The surface this nanobody covered, on a DUF3850 domain-containing protein, was built from a helix, several strands and the loops beside them. It offered a mixed chemistry, with acidic side chains along the helix and hydrophobic patches among polar and charged groups nearby.

Here is the target: MEHFLKIQPQYFEEVRNGNKSFEIRKNDRDFKVGDTLYLQEYNPLAQEYTGEVVKREITYITNYAQQENYIVMAIV

And here is the starting binder: EVQLVESGGGVVQPGGSLRLSCAASGFAISTYVMYWYRQAAGIERELIASISHRGRIEYVKSVKGRFTISRDNSENTMYLQMNSLRAEDTGLYYCATTDPWFSDDDAYKHWGQGTLVTVSS

Predicted structure:
Amino acid sequence: MEHFLKIQPQYFEEVRNGNKSFEIRKNDRDFKVGDTLYLQEYNPLAQEYTGEVVKREITYITNYAQQENYIVMAIV
Amino acid sequence: EVQLVESGGGVVQPGGSLRLSCAASGFAISTYVMYWYRQAAGIERELIASISHRGRIEYVKSVKGRFTISRDNSENTMYLQMNSLRAEDTGLYYCATTDPWFSDDDAYKHWGQGTLVTVSS
């Protein structure tokens, strides 16, 4: 399954450079291990996409100690 | 526990200046993305400025050039310098942050209680 998600520029930089290898999201998309994430850089102050995207694969999922309906996804 | 306390609000004439402070405790502001929001009566809270953990600064168009966000990591305090104030800047000003692992713009935020800014003749 492929998922298209907004990501703010400051976090997009960290995912692209390999410093942030996870995403925590509300599980509103039925995310599964092996799914593909397209993280689309979005600037909320300008209210626009920048045109930058990073592709990652979900390798592990847990909801341990998260707020209701939130999951942690490891991504590569 | 994350706590944010805003201060520096007051009554000011149009064209005037105020400096807001956001004192943080329970975390180091240098490792979090920090936000300023404002809320006029009867309107949703509006995101107006942000400063990232690496110092990236963004502003909404209506305040760009008039407001300056900054932080002093040694004092664990964020600031908003507001110049050339206008009547439409009147409202309750909040600082906010989100835990550094959330990356979307609608993630859960930790909020202060707000400080009131009134711009009136």
């Amino acid at each position: 399954m492929e998922h298209f998600l907004k990501i703010q520029p400051q976090y997009f930089e960290e995912v692209r450079n390999g410093n942030k290898s996870f995403e925590i999201r509300k599980n509103d998309r039925d995310f599964k291990v092996g799914d593909t994430l397209y993280l689309q850089e979005y600037n909320p102050l300008a209210q626009e996409y920048t045109g930058e995207v990073v592709k990652r694969e979900i390798t592990y999922i847990t909801n341990y100690a998260q707020q209701e309906n939130y999951i942690v996804m490891a991504i590569v | 526990e994350v706590q944010l306390v805003e201060s520096g609000g007051g009554v000011v004439q149009p064209g005037g200046s105020l400096r807001l402070s956001c004192a943080a405790s329970g975390f180091a502001i240098s490792t979090y993305v920090m936000y300023w929001y404002r809320q006029a009566a009867g309107i949703e809270r509006e995101l107006i400025a942000s400063i990232s953990h690496r110092g990236r600064i963004e502003y909404v168009k209506s305040v760009k050039g008039r407001f300056t966000i900054s932080r002093d990591n040694s004092e664990n305090t964020m600031y908003l310098q507001m110049n050339s104030l206008r009547a439409e800047d009147t409202g309750l000003y909040y600082c906010a942050t989100t835990d550094p692992w959330f990356s979307d713009d609608d993630a859960y935020k930790h909020w202060g209680q707000g400080t009131l800014v009134t711009v009136s003749s």

We number residues sequentially along each chain, without an antibody scheme. The binder's CDR1 and CDR2 loops met the helix around target Gln10 and Glu14, while CDR3 reached across the strands. Every structure and binding effect here was computed, and none was measured. Each trial mutated the working design, meaning the best so far, and was compared with it.

## Trial 1: Positions 35 and 50

Tyr35 to His in CDR1, together with Ser50 to Tyr in CDR2, underperformed in silico. Tyr35 had hydrogen-bonded to target Gln8, while Ser50 only grazed target Leu45. The variant could not be placed reliably, so a lost bond or crowding remained guesses.

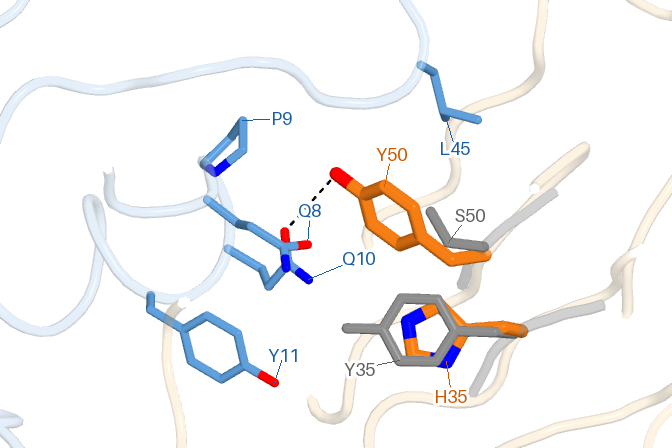
Tyr35 to His and Ser50 to Tyr near target Gln8 and Leu45, with old side chains gray, new ones orange and target residues blue. These views use one predicted model apiece and draw its polar contacts as dashes; the text follows the consensus of the predictions, so the two can differ.

## Trial 2: Positions 101 and 102

In CDR3, Trp101 to Phe and Phe102 to Tyr were predicted to be harmless, but brought no gain and were not kept. The new rings still covered target Phe22, Ile24 and Tyr70, and position 101 added a backbone hydrogen bond to target Lys20. This patch apparently accepted different aromatics.

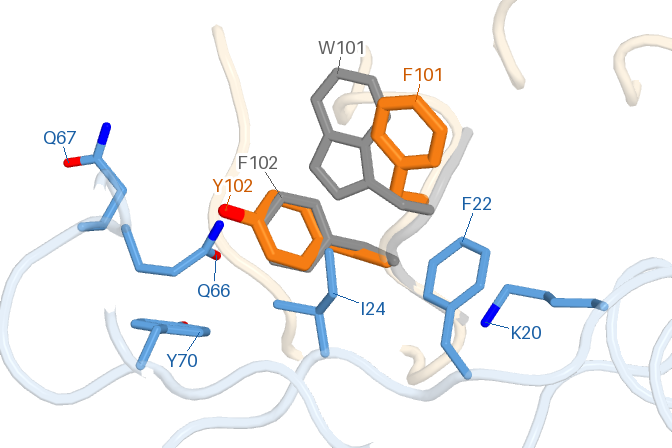
Trp101 to Phe and Phe102 to Tyr beside target Phe22, Ile24 and Tyr70.

## Trial 3: Positions 50 and 103

Ser50 to Arg with Ser103 to Thr was predicted to diminish binding. Ser103, in CDR3, had nestled against target Ile7 and Tyr11 and hydrogen-bonded to target Glu23 and Arg25. An extra methyl might crowd that spot, but no dependable structure emerged, and either mutation could have been responsible.

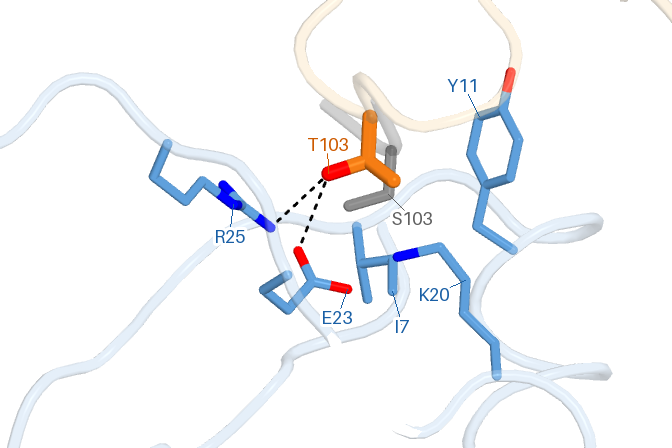
Ser103 to Thr among target Ile7, Tyr11, Glu23 and Arg25.

## Trial 4: Position 33

Val33 to Leu, in CDR1, left the modelled interaction about the same. Valine had touched target Gln10 and Tyr11, whereas the longer leucine touched only Gln10. Either aliphatic side chain seemed adequate, and the working design stayed as it was.

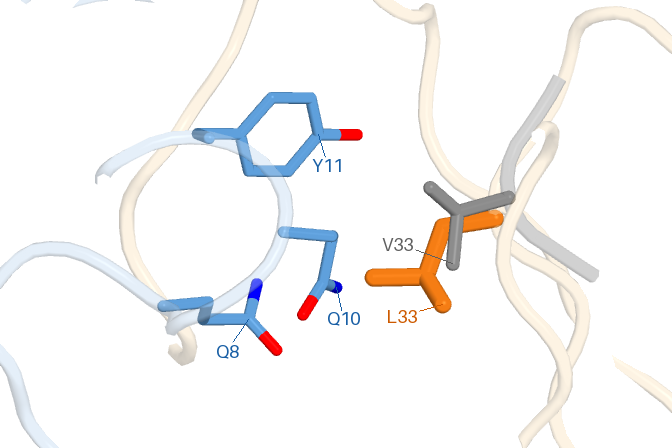
Val33 to Leu beside target Gln10 and Tyr11.

## Trial 5: Positions 50 and 52

With Ser50 to Pro and Ser52 to Thr, the nanobody was predicted to bind more weakly. Ser52 had rested against target Gln10. Both replacements restrict the backbone and might have distorted CDR2, though the modelled complex was too uncertain to tell.

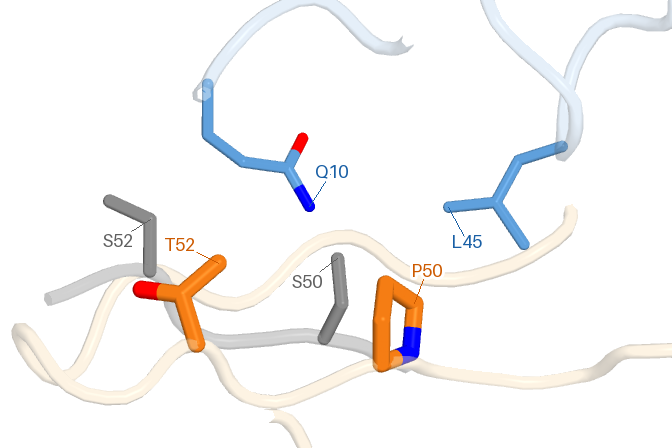
Ser50 to Pro and Ser52 to Thr near target Gln10 and Leu45.

## Trial 6: Positions 102 and 108

Phe102 to Ile and Tyr108 to Phe, both in CDR3, made little difference in silico and were set aside. Isoleucine lost a backbone hydrogen bond to target Tyr11 but still covered Ile24 and Tyr70, suggesting that a ring was optional. Position 108 traded contact with target Gln67 for a backbone hydrogen bond to Tyr70.

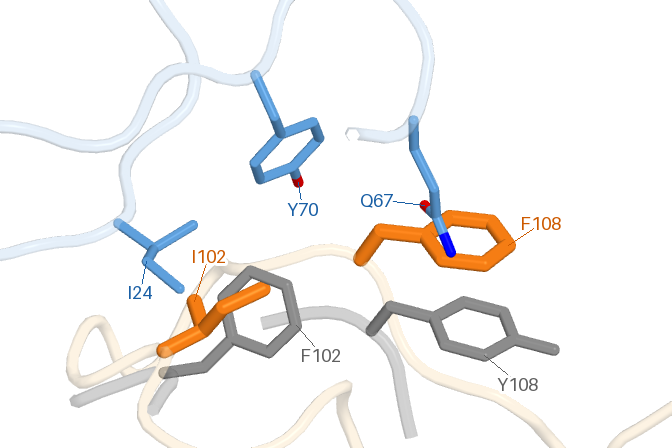
Phe102 to Ile and Tyr108 to Phe near target Ile24, Gln67 and Tyr70.

## Trial 7: Position 105

Asp105 to Asn, in CDR3, was predicted to be neutral and was not carried forward. The amide stayed against target Gln8 and Pro44 while losing Tyr42. We can infer that the negative charge contributed little.

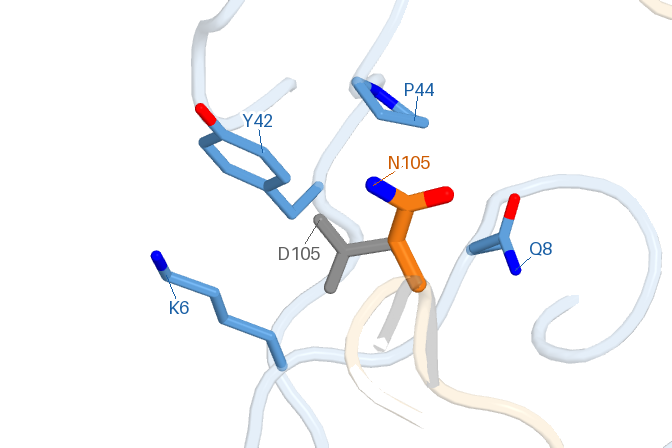
Asp105 to Asn beside target Gln8, Tyr42 and Pro44.

## Trial 8: Positions 58 and 101

Glu58 to Tyr, in CDR2, and Trp101 to Pro together weakened the modelled interaction. Glu58 had leaned on target Leu45, and Trp101 on target Phe22 and Ile24. Losing the broad indole ring was a plausible cost, but the pair gave no trustworthy structure to check.

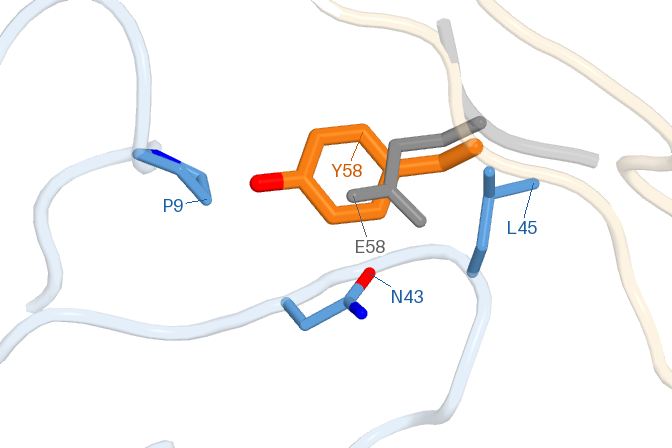
Glu58 to Tyr near target Pro9, Asn43 and Leu45.

## Trial 9: Positions 33 and 105

Val33 to Leu with Asp105 to Pro outperformed the working design in silico, and both mutations were carried forward. Like aspartate, proline met target Gln8 and Tyr42, but it reached Lys6 and Ile7 in place of Pro44. Binder Val60 also gained contact with target Leu45, although CDR3 lost backbone hydrogen bonds at positions 102 and 104.

Recall that Leu33 alone had changed little. That points to proline, whose ring may have both fitted this surface and stiffened the loop.

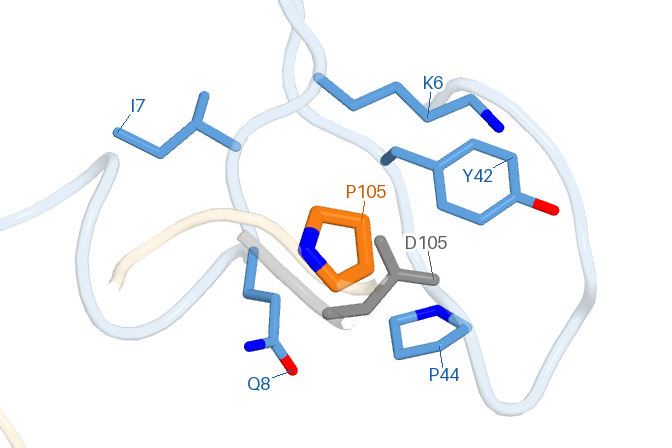
Asp105 to Pro against target Lys6, Ile7, Gln8 and Tyr42.

## Trial 10: Positions 54 and 105

Arg54 to Ile, in CDR2, plus Pro105 to Leu was predicted to be harmful. Isoleucine gave up a salt bridge to target Glu14 and found no lasting partner. Leucine touched target Gln8 and Pro44 but left Lys6, Ile7 and Tyr42. Either loss could have mattered.

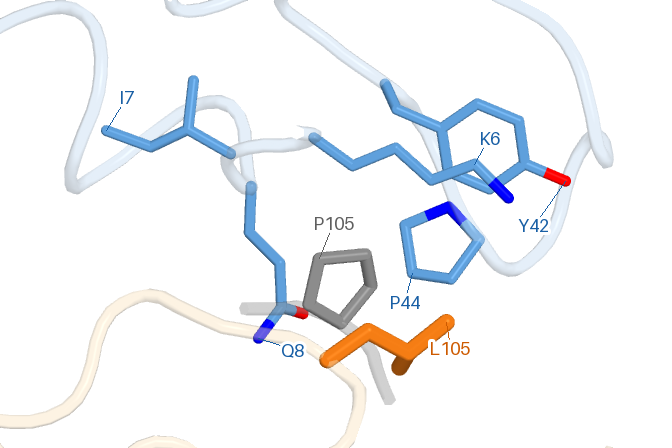
Pro105 to Leu near target Lys6, Gln8, Tyr42 and Pro44.

## Trial 11: Positions 58 and 108

Glu58 to Asp and Tyr108 to Arg were predicted to boost binding, and both entered the working design. The shorter acid stayed against target Leu45 but lost a hydrogen bond to Asn43. Arginine, long and rich in donors, hydrogen-bonded to target Gln67, where Tyr108 had by then lacked a stable contact. That bond may have helped, but the credit belonged to the pair.

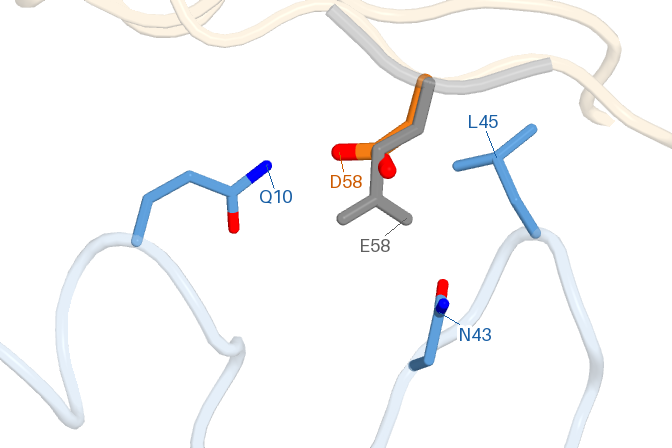
Glu58 to Asp near target Gln10, Asn43 and Leu45.

## Trial 12: Position 103

After Ser103 to Gly, the modelled interaction got much weaker. The backbone hydrogen bond with target Gln8 survived, but the packing against target Ile7 and Tyr11 vanished, as did the bonds to Glu23 and Arg25. Notice how much one small side chain seemed to carry, though glycine may also have loosened the loop.

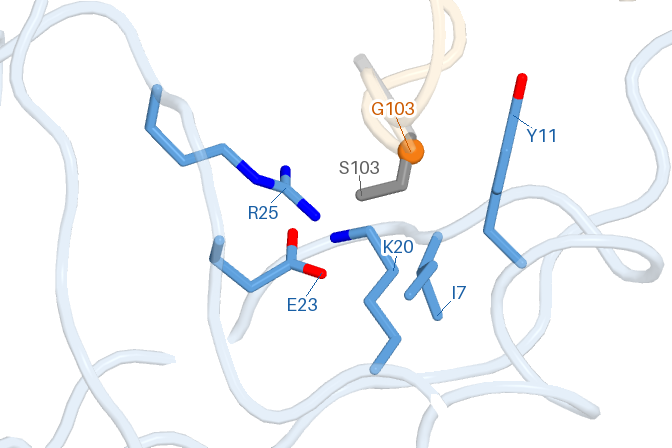
Ser103 to Gly among target Ile7, Tyr11, Glu23 and Arg25.

## Trial 13: Positions 58 and 108

Asp58 to Glu combined with Arg108 to Phe underperformed in silico. Either acid lay against target Leu45, but phenylalanine could not replace arginine's hydrogen bond to target Gln67. This fitted a useful role for Arg108 without isolating it.

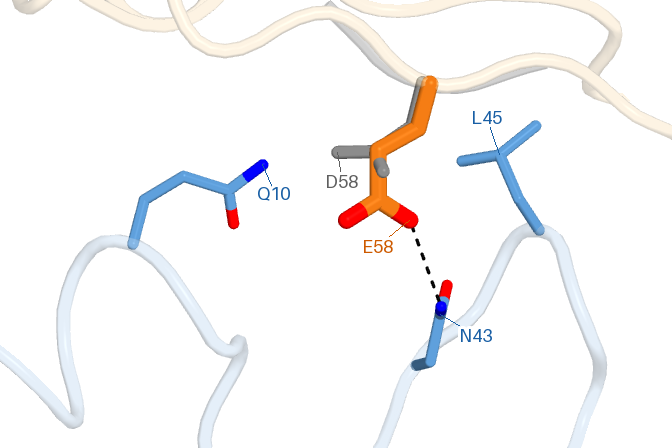
Asp58 to Glu near target Gln10, Asn43 and Leu45.

## Trial 14: Position 105

Pro105 to Lys was predicted to diminish binding sharply. Proline had sat against target Lys6, Gln8, Tyr42 and Pro44. Lysine might have relaxed the loop or been repelled by target Lys6, but no credible arrangement emerged to support either idea.

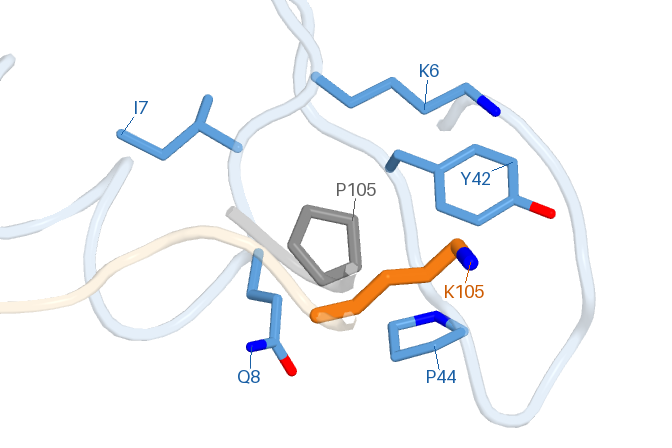
Pro105 to Lys near target Lys6, Gln8, Tyr42 and Pro44.

## Trial 15: Positions 101 and 108

The variant carrying Trp101 to Leu and Arg108 to Tyr was predicted to bind far more weakly. Leucine preserved contacts with target Lys20 and Phe22 and added Ile24. Tyrosine lost the bond to target Gln67 and merely brushed Tyr70. These modest changes did not fully explain so large a drop.

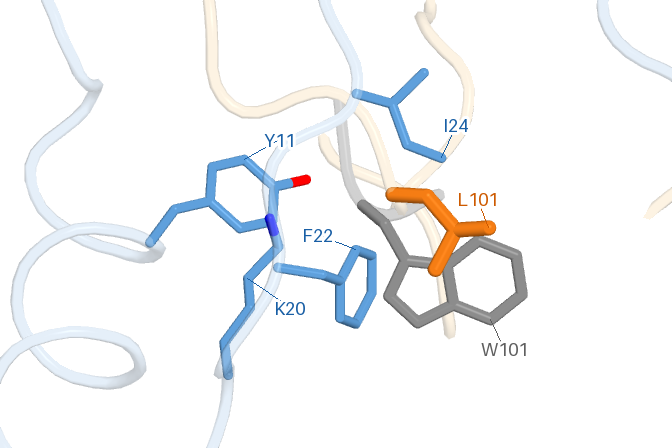
Trp101 to Leu beside target Lys20, Phe22 and Ile24.

## Trial 16: Positions 50 and 59

Ser50 to Arg and Tyr59 to Ile, both in CDR2, were predicted to be very harmful. Yet arginine gained hydrogen bonds to target Gln8 and Gln10 and lay against Pro44 and Leu45. Position 59 remained marginal, and binder Arg56 lost its packing against target Pro9. The contacts left the outcome unexplained, although burying a bulky charge or removing a supporting ring could have been costly.

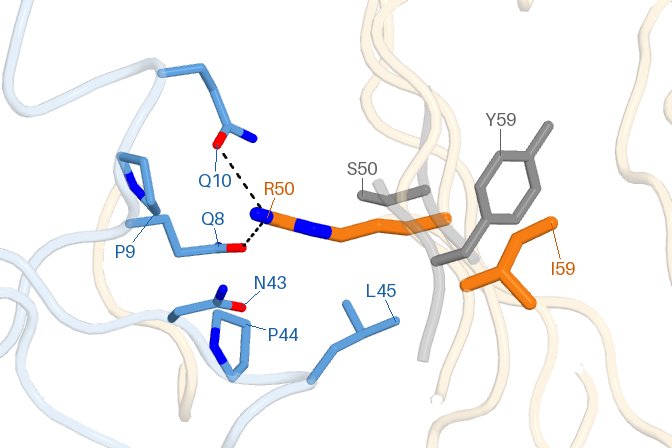
Ser50 to Arg and Tyr59 to Ile near target Gln8, Gln10, Pro44 and Leu45.

## Trial 17: Position 32

Tyr32 to Arg, in CDR1, strengthened the modelled interaction and joined the working design. Neither residue held a consistent contact with the target, but binder Asp58 gained a hydrogen bond to target Gln10. The effect was presumably indirect, perhaps through loop shape or longer-range electrostatics.

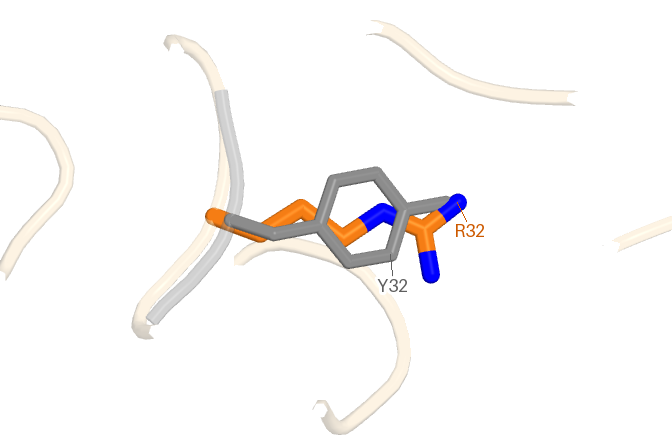
Tyr32 to Arg, with no target residue close enough to be drawn.

## Trial 18: Position 54

Arg54 to Phe underperformed in silico. The ring still touched target Glu14 but could not form a salt bridge, and binder His53 lost its hydrogen bond to the same acid. Together with trial 10, this suggested that Glu14 favored a positive partner over a hydrophobic one.

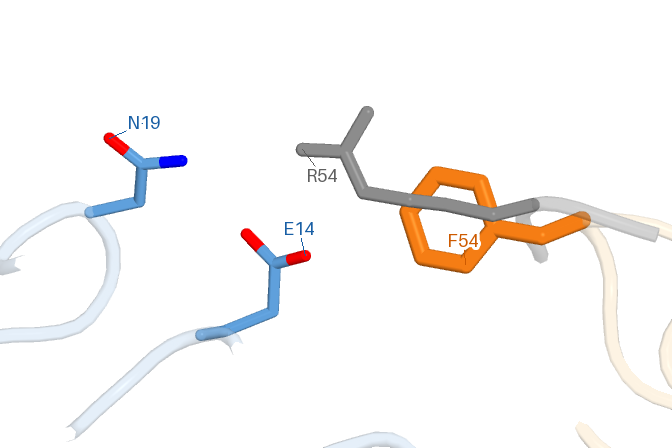
Arg54 to Phe beside target Glu14 and Asn19.

## Trial 19: Position 103

Ser103 to Asn was predicted to diminish binding greatly. Asparagine kept most of serine's contacts and added a hydrogen bond to target Lys20, but lost the one to Arg25. Binder His53 and Asp58 also lost their bonds to the target helix, so fitting the larger side chain may have shifted the whole interface.

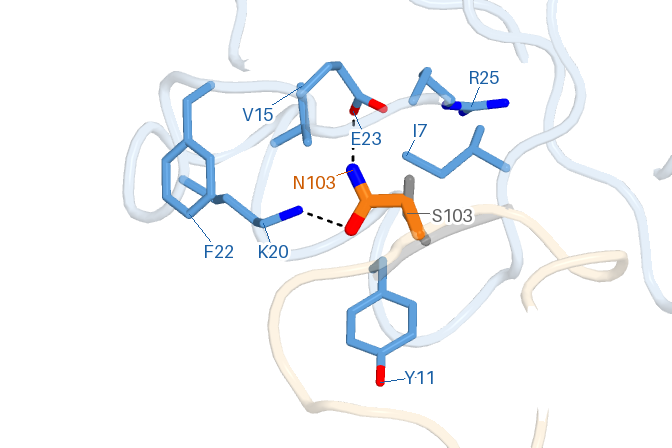
Ser103 to Asn among target Tyr11, Lys20, Glu23 and Arg25.

## What the predictions favored

The best design overall came from trial 17 and far outperformed the start in silico, with moderate confidence in its predicted interface. It carried Tyr32 to Arg, Val33 to Leu, Glu58 to Asp, Asp105 to Pro and Tyr108 to Arg.

Here is its sequence: EVQLVESGGGVVQPGGSLRLSCAASGFAISTRLMYWYRQAAGIERELIASISHRGRIDYVKSVKGRFTISRDNSENTMYLQMNSLRAEDTGLYYCATTDPWFSDPDARKHWGQGTLVTVSS

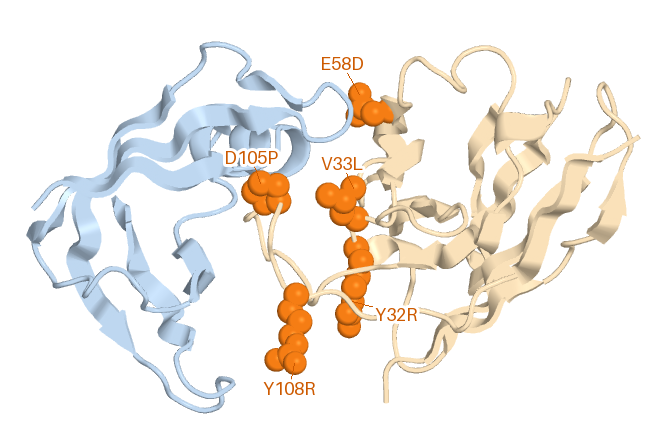
The final complex, with the target pale blue, the binder pale orange and side chains that differ from the start as orange spheres.

So what did this target want? In CDR3, the predictions favored serine at 103, small and able to bond to target Glu23 and Arg25, and proline at 105, against target Lys6, Gln8 and Tyr42. An aromatic at 101 and a hydrophobic side chain at 102 suited the patch formed by target Phe22, Ile24 and Tyr70.

Around that core, they favored arginine at binder position 54 facing target Glu14, arginine at 32, and Asp58 paired with Arg108, although the latter's bond to target Gln67 was absent from the final model.

They argued against glycine or asparagine at 103, lysine at 105 and hydrophobic replacements at 54. They also suggested leaving binder Ser50 alone, since every paired mutation involving it underperformed in silico, even when it added contacts.